Designing an antibody Fv against a charged helical surface of a GatB/YqeY domain

The site on this target, a GatB/YqeY domain-containing protein from Desulfovibrionaceae, posed a problem of mixed chemistry. Its small nonpolar patches lay among glutamates and lysines, so a binder had to cover hydrocarbon while leaving nearby charges either solvated or paired. All structures and outcomes below were computed predictions, and none was confirmed by experiment.

Target sequence: MSLIEQIDKDYITAYKAKDAVKKTVLRHLKTAIKNRMVDLKEETLSDDDVLDLVSKQIKQRKDSIEQYESAGRPELAETEAIEIKALAGYMPPELSTEELEAAVDKAIADIGASKMQDMGKVMQAIMAAHKGQVDGKALSSLVRSRLS

Starting Fv: VH: EVQLQQSGPELVQPGASVKISCKTSGYNTSLFGIHWVKQSHGKSLEWIGGIFPRSGITSYKQSFKDKATLTVDKSSSTAYMELNSLTSEDSAVYYCATLALFYWGQGTLVTVSA VL: DILLTQSPAILSVSPGERVSFSCRASQSVDNKLHWFQQRINGSPRLLIEYASSLASGIPSRFSGSGSGTDFTLTINSVESEDIADYYCQQSQSYPYTFGSGTKLEIK

In silico complex, binder last:
Amino acid sequence: MSLIEQIDKDYITAYKAKDAVKKTVLRHLKTAIKNRMVDLKEETLSDDDVLDLVSKQIKQRKDSIEQYESAGRPELAETEAIEIKALAGYMPPELSTEELEAAVDKAIADIGASKMQDMGKVMQAIMAAHKGQVDGKALSSLVRSRLS
Amino acid sequence: EVQLQQSGPELVQPGASVKISCKTSGYNTSLFGIHWVKQSHGKSLEWIGGIFPRSGITSYKQSFKDKATLTVDKSSSTAYMELNSLTSEDSAVYYCATLALFYWGQGTLVTVSA
Amino acid sequence: DILLTQSPAILSVSPGERVSFSCRASQSVDNKLHWFQQRINGSPRLLIEYASSLASGIPSRFSGSGSGTDFTLTINSVESEDIADYYCQQSQSYPYTFGSGTKLEIK
């Protein structure tokens, strides 16, 4: 079952169950999918395209958390965090620390990376192989430590 | 599958302080507030306060402002609550929770003995 | 502070009976009212979020309803494992507050 089909099914389920959080999250995600199909002039999207949209929705909410915290409104940030948890259910599991270290060491070896100027190549290889499974900040810190 | 693991039971004397830990796993905890709840023997649940790890912003119920101090160590994904100037009225089970109060730790029994 | 009043304090029912728990808020909490179960020696467990949404892994015999100030938790057919204390909690504003709980007994 494609990710679009799963999202459509989950929306119907959330609507019938009166699940306020999932209804809101999935409605926004369905709208983003529709808009992306229009922009690309496509009748559907690949799972990779949908994962990009889910990641963007998560990032938007992380940015909102930051704004609410800066405004002294942490109770509003709680709502955003709950929505992030619901969106994260569509993402593949994050790599463990051990898995990330192994993947970085392998990518460095495969590329022959030895200098900081190689950092971009290593990061791009990891993000391509493990789409949606890697925290960019943790990755950049790890790669920097390995190449320095 | 957010999980919260609290430190073990504490037996302490009146006037002392105690520091309880709450380690979170299963999701990036820097995005979520960590909250603390007191439950006196067999009775009501009482929100103590919360801390947002990224900003360090804390909120306290007024009755706990002089009793509890909330901190977080982001590098270990561990939140702490320190209770000071302990009296027998502080004997309770203390819970940490996250994603508002949706996920709970196992609780930490604090017993203040004369 | 938003006061949550739960009633009754104790419910004593037979297995298979339908039971309802009441929670009233001193001011509107919109739909930000959640229900928790706490078995003896256990942590609170989320049952219902946002008044009516069944939490993950919770049996379908549990349901919630209400909005604003009046809320109800229902167990359609009580089972022996449902022996516990039940709490409502509001997240509309800080401080977060809980009701005093309703104890469910199975006779």
């Amino acid at each position: 079952m494609s990710l679009i089909e799963q999202i459509d099914k989950d929306y119907i389920t959330a609507y019938k169950a009166k699940d306020a959080v999932k209804k809101t999250v999935l409605r926004h995600l369905k709208t983003a999918i529709k808009n992306r199909m229009v922009d690309l002039k496509e009748e559907t999207l690949s799972d990779d395209d949908v994962l990009d949209l889910v990641s963007k929705q998560i990032k938007q909410r992380k940015d909102s958390i930051e704004q609410y915290e800066s405004a002294g409104r942490p109770e509003l940030a709680e709502t955003e965090a709950i929505e992030i948890k619901a969106l994260a259910g569509y993402m593949p599991p994050e790599l463990s620390t051990e898995e990330l270290e192994a993947a970085v060491d392998k990518a460095i070896a495969d590329i022959g990376a030895s200098k900081m100027q190689d950092m971009g190549k290593v990061m791009q290889a990891i993000m391509a192989a493990h789409k949606g499974q890697v925290d960019g900040k943790a990755l950049s810190s790890l790669v920097r430590s390995r190449l320095s | 599958e957010v999980q919260l693991q609290q430190s073990g039971p504490e037996l302490v004397q009146p006037g002392a302080s105690v520091k309880i830990s709450c380690k979170t796993s299963g999701y990036n905890t820097s995005l979520f507030g960590i909250h603390w709840v007191k439950q006196s023997h067999g009775k009501s649940l009482e929100w103590i306060g919360g801390i947002f790890p990224r900003s360090g912003i804390t909120s306290y119920k007024q009755s706990f402002k002089d009793k509890a101090t909330l901190t977080v160590d982001k590098s270990s994904s561990t939140a702490y609550m320190e209770l000071n100037s302990l009296t027998s009225e502080d004997s309770a089970v203390y819970y940490c929770a996250t994603l508002a109060l949706f996920y709970w730790g196992q609780g930490t029994l604090v017993t203040v003995s004369a | 502070d938003i006061l949550l009043t739960q009633s009754p304090a104790i419910l004593s029912v037979s297995p298979g009976e339908r039971v309802s728990f009441s929670c009233r808020a001193s001011q509107s909490v919109d739909n930000k009212l959640h229900w928790f179960q706490q078995r003896i020696n256990g942590s609170p467990r989320l049952l219902i979020e946002y008044a009516s949404s069944l939490a993950s892994g919770i049996p379908s015999r549990f349901s919630g309803s209400g909005s604003g100030t009046d809320f109800t938790l229902t167990i359609n057919s009580v089972e022996s494992e449902d022996i516990a204390d039940y709490y409502c909690q509001q997240s509309q504003s800080y401080p977060y507050t809980f009701g005093s709980g309703t104890k469910l007994e199975i006779k």

Binder residues are marked HC (heavy chain) or LC (light chain), and unmarked residues belong to the target. Numbering is sequential along each chain and follows no antibody scheme. Initially, the HC loops lay across the helical stretch from K62 to A88, while the LC met P74, E75, D19 and V21. Each trial was built on and compared with the incumbent, the best design so far, and its mutations were carried forward only where stated.

1. The first trial changed S to T at HC position 55 in CDR-H2 and Y to M at LC position 94 in CDR-L3. The serine had hydrogen-bonded to E69, and the tyrosine had rested on P74 and E75. When the pair was modeled, the complex was stabilized, and this design became the incumbent. HC T55 kept the bond to E69 and added packing and a backbone hydrogen bond, while LC M94 covered the same residues as the tyrosine. Nearby, HC F32 replaced HC L99 against I82. The added methyl group or the flexible methionine may have improved the fit, but their contributions were not separated.

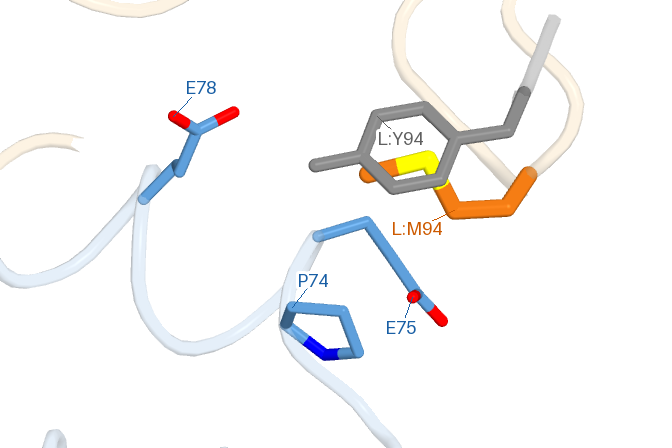
Y to M at LC position 94, with the old side chain gray, the new one orange, and target P74, E75 and E78 blue. Each close-up shows one of several predicted models, with close polar atoms joined by dashes; a bond that most other predictions lack is treated as absent in the text.

2. R to E at HC position 54 was combined with L to T at HC position 99 in CDR-H3. The arginine had touched I65 and formed a salt bridge with E66, and the leucine had lain against K85. The mutations appeared to have essentially no effect on predicted binding. HC E54 made no lasting contact, whereas HC T99 still met K85. The salt bridge was therefore probably dispensable, unless the threonine offset its loss.

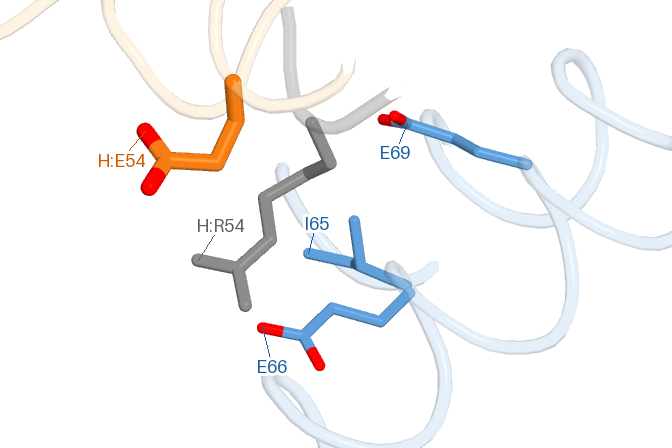
R to E at HC position 54, beside target I65, E66 and E69.

3. T to S at HC position 55 accompanied Y to R at LC position 96. The threonine had engaged E69, and the tyrosine had leaned on E75 while hydrogen-bonding to E78. The pair seemed to diminish predicted affinity greatly. HC S55 retained a hydrogen bond to E69, and LC R96 formed a salt bridge with E78, but LC M94 lost E75. The arginine was the likelier cause, since an ion pair may not repay the cost of burying a charge and removing a ring.

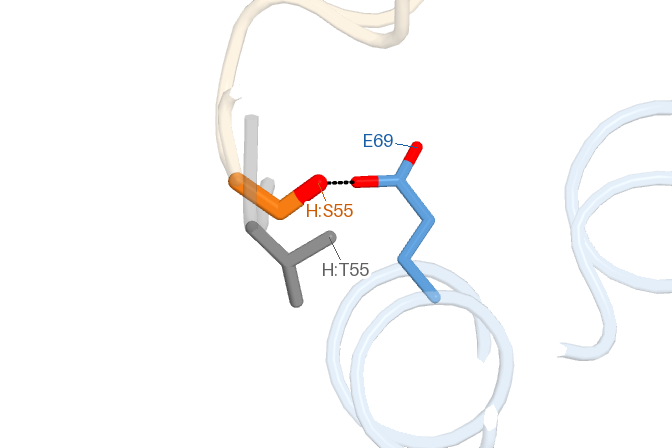
T to S at HC position 55 near target E69, with the old binder superimposed on the new pose.

4. This trial changed I to K at HC position 57 and L to R at HC position 99. The isoleucine had covered E69 and P74, and the leucine had contacted K85. In the model, the complex was strongly destabilized. HC K57 turned to S70 and bonded to its backbone, while HC R99 stayed against K85. Repulsion from that lysine and the loss of nonpolar cover over P74 were both plausible costs.

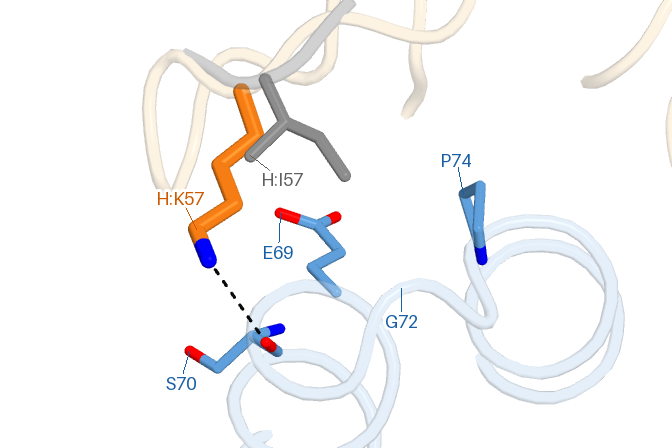
I to K at HC position 57, with target E69, S70 and P74.

5. In CDR-L2, S to D at LC position 52 was paired with S to W at LC position 53. The first serine had hydrogen-bonded to the backbone of K18, and the second had only grazed K18, D19 and A20. The mutations appeared to impair predicted binding. LC W53 settled against D19, but LC D52 had no stable partner. Aspartate cannot donate a hydrogen bond as a hydroxyl does, which may explain the loss, although the bulky indole could also have contributed.

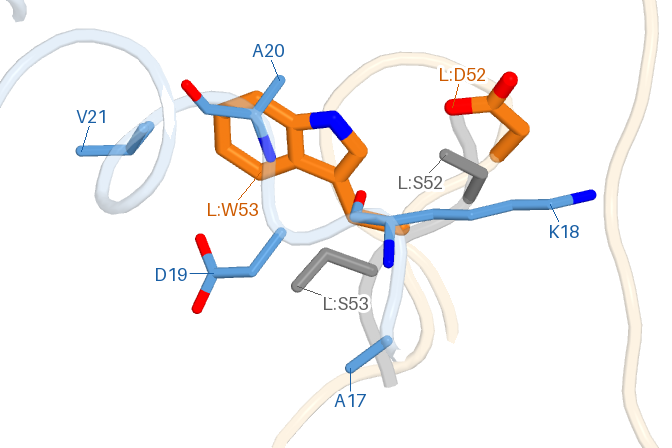
S to D at LC position 52 and S to W at LC position 53, beside target A17 to V21.

6. F to Y at HC position 52 came with S to R at LC position 52. The phenylalanine had spanned E69, P74 and E78, and the serine had bonded to the K18 backbone. Together they seemed to lower computed affinity. HC Y52 preserved the ring contacts, but LC R52 merely brushed K18, and HC T55 lost its backbone bond to E69. Removal of the serine hydroxyl again offered an explanation, without excluding a penalty from the tyrosine.

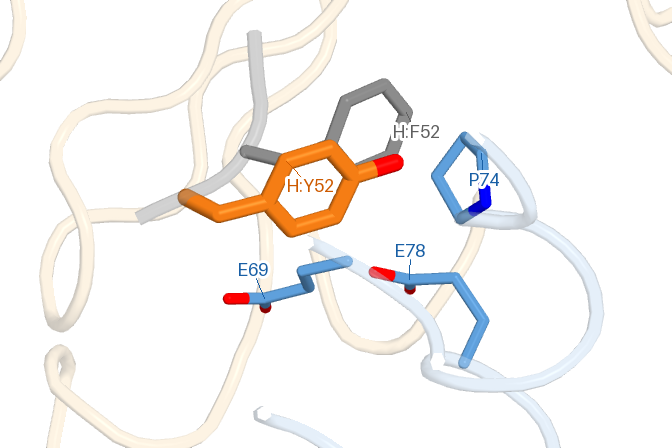
F to Y at HC position 52, among target E69, P74 and E78.

7. T to S at HC position 55 was next combined with A to L at HC position 100. The threonine had bonded to E69, and the alanine had scarcely reached E78 and I82. When these were modeled, the complex was essentially unaffected. HC S55 still held E69, and HC L100 pressed against E78 and I82, while HC H35 lost its packing on E78. The leucine may simply have traded one contact for another. The apparent tolerance of serine also pointed to LC R96 as the problem in trial 3.

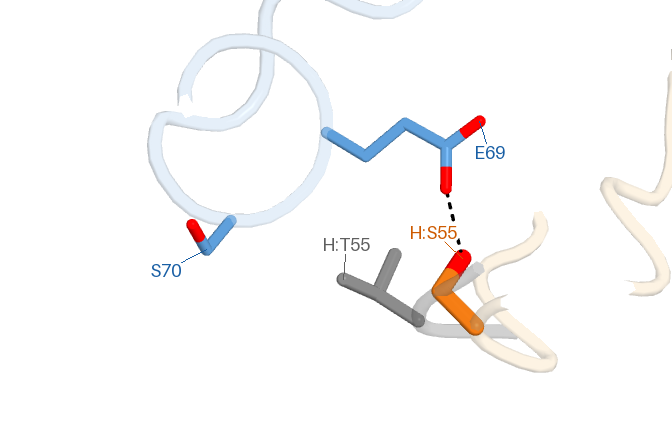
T to S at HC position 55, beside target E69 and S70.

8. The mutations were P to T at HC position 53 and Y to R at LC position 50. The proline had made no persistent target contact, and the tyrosine had rested on V21. The pair appeared to impair predicted binding severely. HC T53 remained out of contact and LC R50 still met V21, but HC F32 lost I82 amid several shifts. A charged group probably suited valine poorly, and removing proline may have loosened CDR-H2.

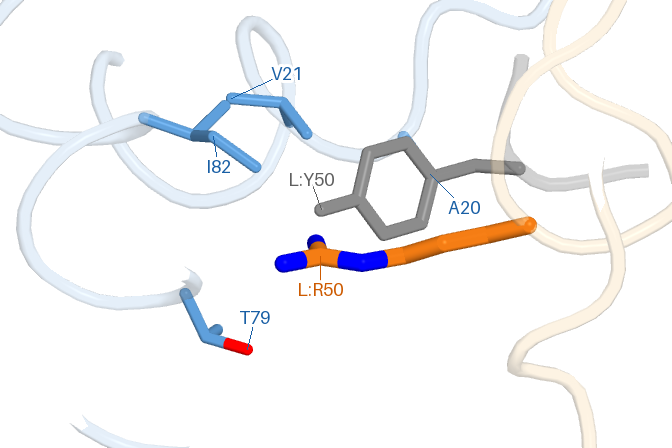
Y to R at LC position 50, with target A20, V21, T79 and I82.

9. T to S at HC position 55, facing E69, was joined by M to A at LC position 94, where methionine had covered P74 and E75. The changes seemed to leave predicted affinity about intact. HC S55 kept a hydrogen bond to E69, and LC A94 touched P74 and made a backbone bond to E75. E78 lost its bond to LC Y96 but gained one to the HC A100 backbone. A long side chain thus appeared unnecessary at LC position 94.

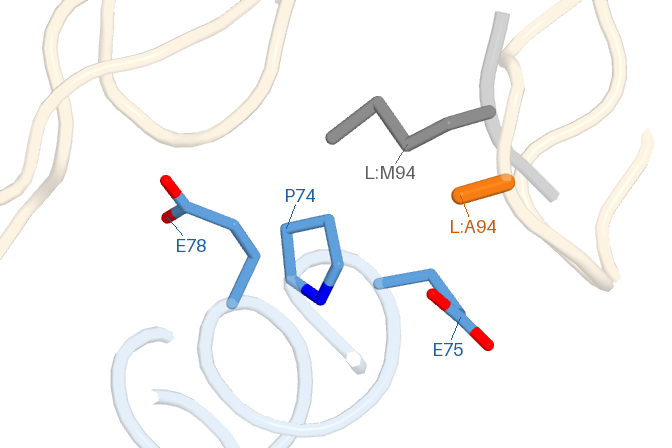
M to A at LC position 94, near target P74, E75 and E78.

10. N to L at HC position 28 in CDR-H1 was paired with L to D at HC position 99. The asparagine had lacked a steady partner, and the original leucine had lain against K85. The modeled complex was stabilized, and this design became the incumbent. HC L28 packed against K85 while HC D99 formed a salt bridge with it, and HC Y27 gained contact with A88. Lysine offers a hydrocarbon stem and a charged tip, and the new residues plausibly satisfied both, although neither was tested alone.

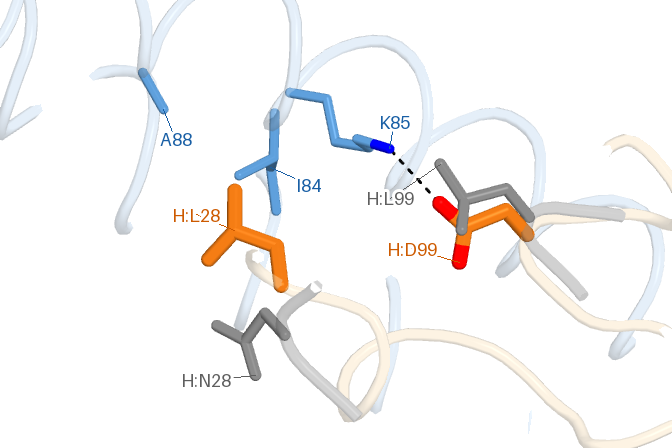
N to L at HC position 28 and L to D at HC position 99, with target I84, K85 and A88.

11. This trial changed F to L at HC position 32 and Y to F at LC position 96. The phenylalanine had contacted E78, A81, I82 and K85, and the tyrosine had touched E75 and bonded to E78. The mutations appeared to weaken predicted binding greatly. The Fv could not be placed reliably, so new contacts were unknown. Loss of the broad HC ring, the LC hydroxyl or both may have undermined the center of the interface.

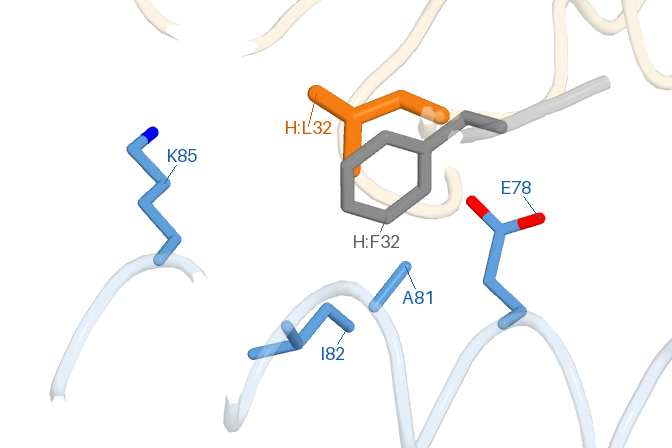
F to L at HC position 32, with target E78, A81, I82 and K85.

12. L to Y at HC position 31 accompanied F to T at HC position 102. The leucine had lain against I65 and I84, and the phenylalanine against I82. The pair seemed to diminish computed affinity sharply, and no dependable binding geometry emerged. Tyrosine may have crowded its pair of isoleucines, while the small, polar threonine may have left I82 poorly covered.

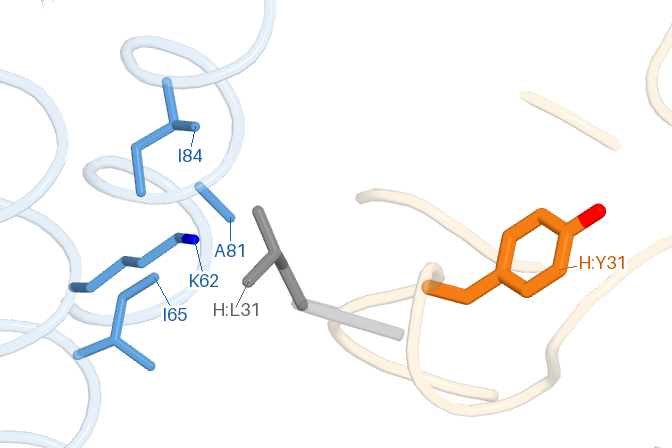
L to Y at HC position 31, superimposed on the earlier design's pose near target K62, I65, A81 and I84.

13. S to A at LC position 52 was combined with M to Y at LC position 94. The serine had bonded to the K18 backbone, and the methionine had covered P74 and E75. When both were modeled, the complex was destabilized. LC A52 touched K18 without bonding, LC Y94 kept the methionine's partners, and contacts from CDR-H2 to E69 thinned. The result was consistent with a preference for the serine hydroxyl, a cost of the restored ring, or both.

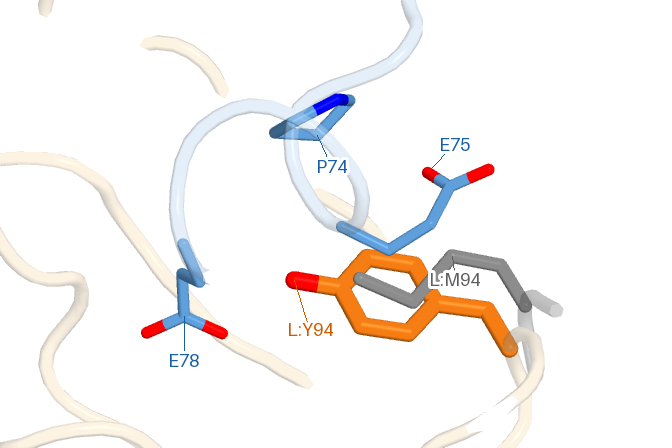
M to Y at LC position 94, beside target P74, E75 and E78.

14. T to S at HC position 55 came with M to E at LC position 94. The threonine had held E69, and the methionine had rested on P74 and E75. Predicted binding appeared to be greatly impaired, and the arrangement of the complex was uncertain. Because the serine had been tolerated in trials 7 and 9, the likelier cause was repulsion of the new glutamate by E75 and E78.

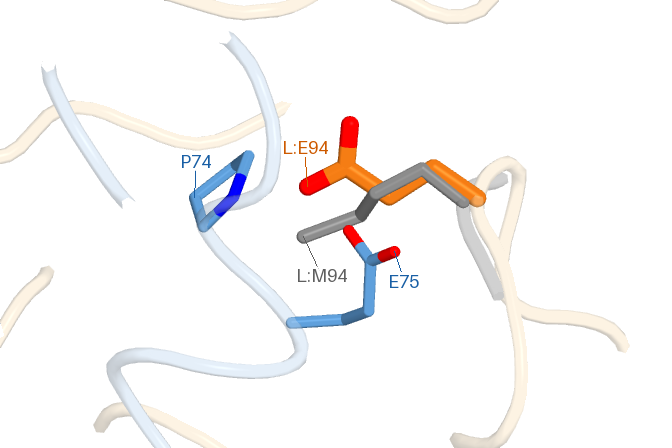
M to E at LC position 94, superimposed on the earlier design's pose near target P74 and E75.

15. G to N at HC position 33 was paired with S to N at LC position 53. The glycine backbone had hydrogen-bonded to E78, and the serine had touched D19. The mutations seemed to reduce predicted affinity. HC N33 kept the backbone bond and LC N53 added a bond to D19, but HC F32 lost K85, HC F52 lost E78, and HC T55 lost its bond to E69. A side chain at HC position 33 may have displaced its neighbors.

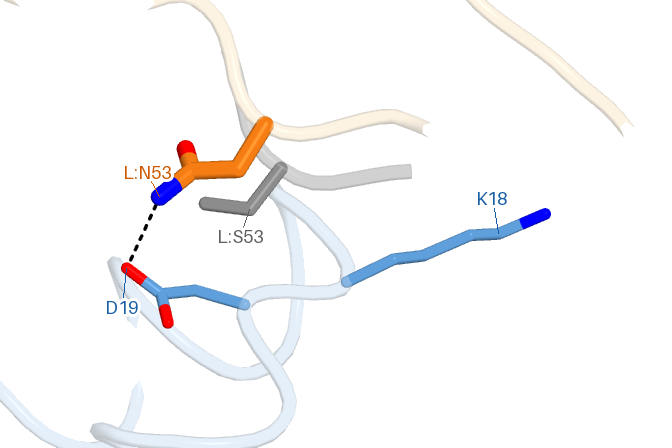
S to N at LC position 53, beside target K18 and D19.

16. G to A at HC position 33 accompanied S to L at LC position 93. The glycine had bonded to E78, and the serine had only skimmed E75. In the model, the complex was destabilized. HC A33 retained the backbone bond and LC L93 remained marginal, while at E69, HC T55 lost its packing and HC R54 gained a salt bridge. These contacts did not clearly explain the decline, although both glycine replacements were consistent with limited room beside E78.

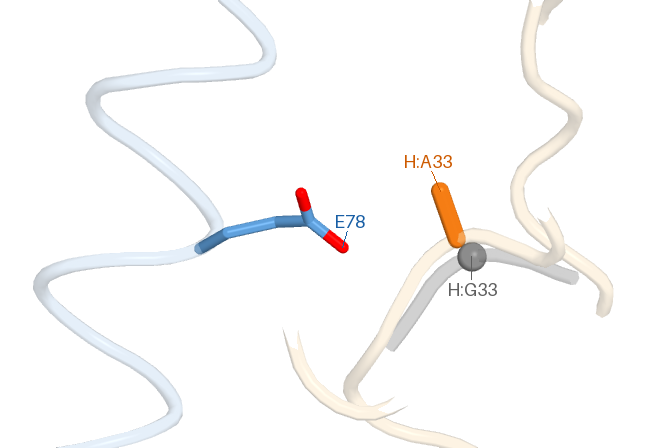
G to A at HC position 33, next to target E78.

The best design was that of trial 10, which carried HC L28, HC T55, HC D99 and LC M94 and was predicted to bind far better than the starting Fv.

Final Fv: VH: EVQLQQSGPELVQPGASVKISCKTSGYLTSLFGIHWVKQSHGKSLEWIGGIFPRTGITSYKQSFKDKATLTVDKSSSTAYMELNSLTSEDSAVYYCATDALFYWGQGTLVTVSA VL: DILLTQSPAILSVSPGERVSFSCRASQSVDNKLHWFQQRINGSPRLLIEYASSLASGIPSRFSGSGSGTDFTLTINSVESEDIADYYCQQSQSMPYTFGSGTKLEIK

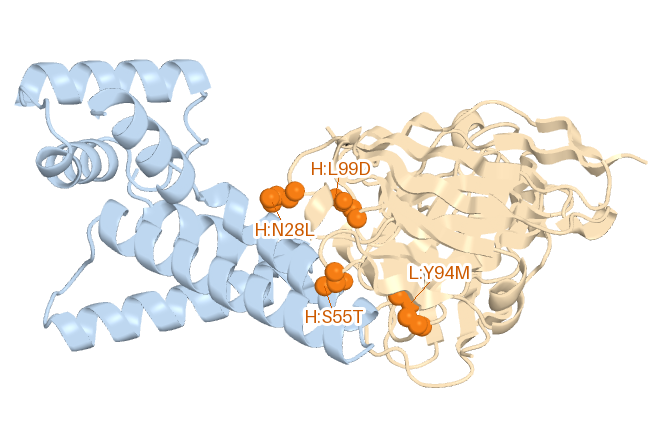
The whole final complex, with the target pale blue, the binder pale orange, and side chains that differ from the start as orange spheres.

Overall, the predictions favored a binder that surrounded E78 with hydrogen bonds from HC H35, LC Y96 and the backbone of HC G33. Around this center they favored nonpolar cover, with HC F32 over A81 and I82, HC F102 on I82, HC L31 against I65 and I84, HC F52 and HC I57 near E69, and LC Y50 on V21. K85 was best served by leucine at HC position 28 together with aspartate at HC position 99. Small hydroxyl side chains suited HC position 55 and LC position 52, and methionine or alanine suited LC position 94.

Because mutations came in pairs, these individual preferences remained inferences. With that caution, the predictions argued against shrinking the central aromatic residues, enlarging HC G33, or placing like charges together at HC position 99 or LC position 94. They also disfavored arginine in place of LC Y50 or LC Y96, even where it offered a salt bridge.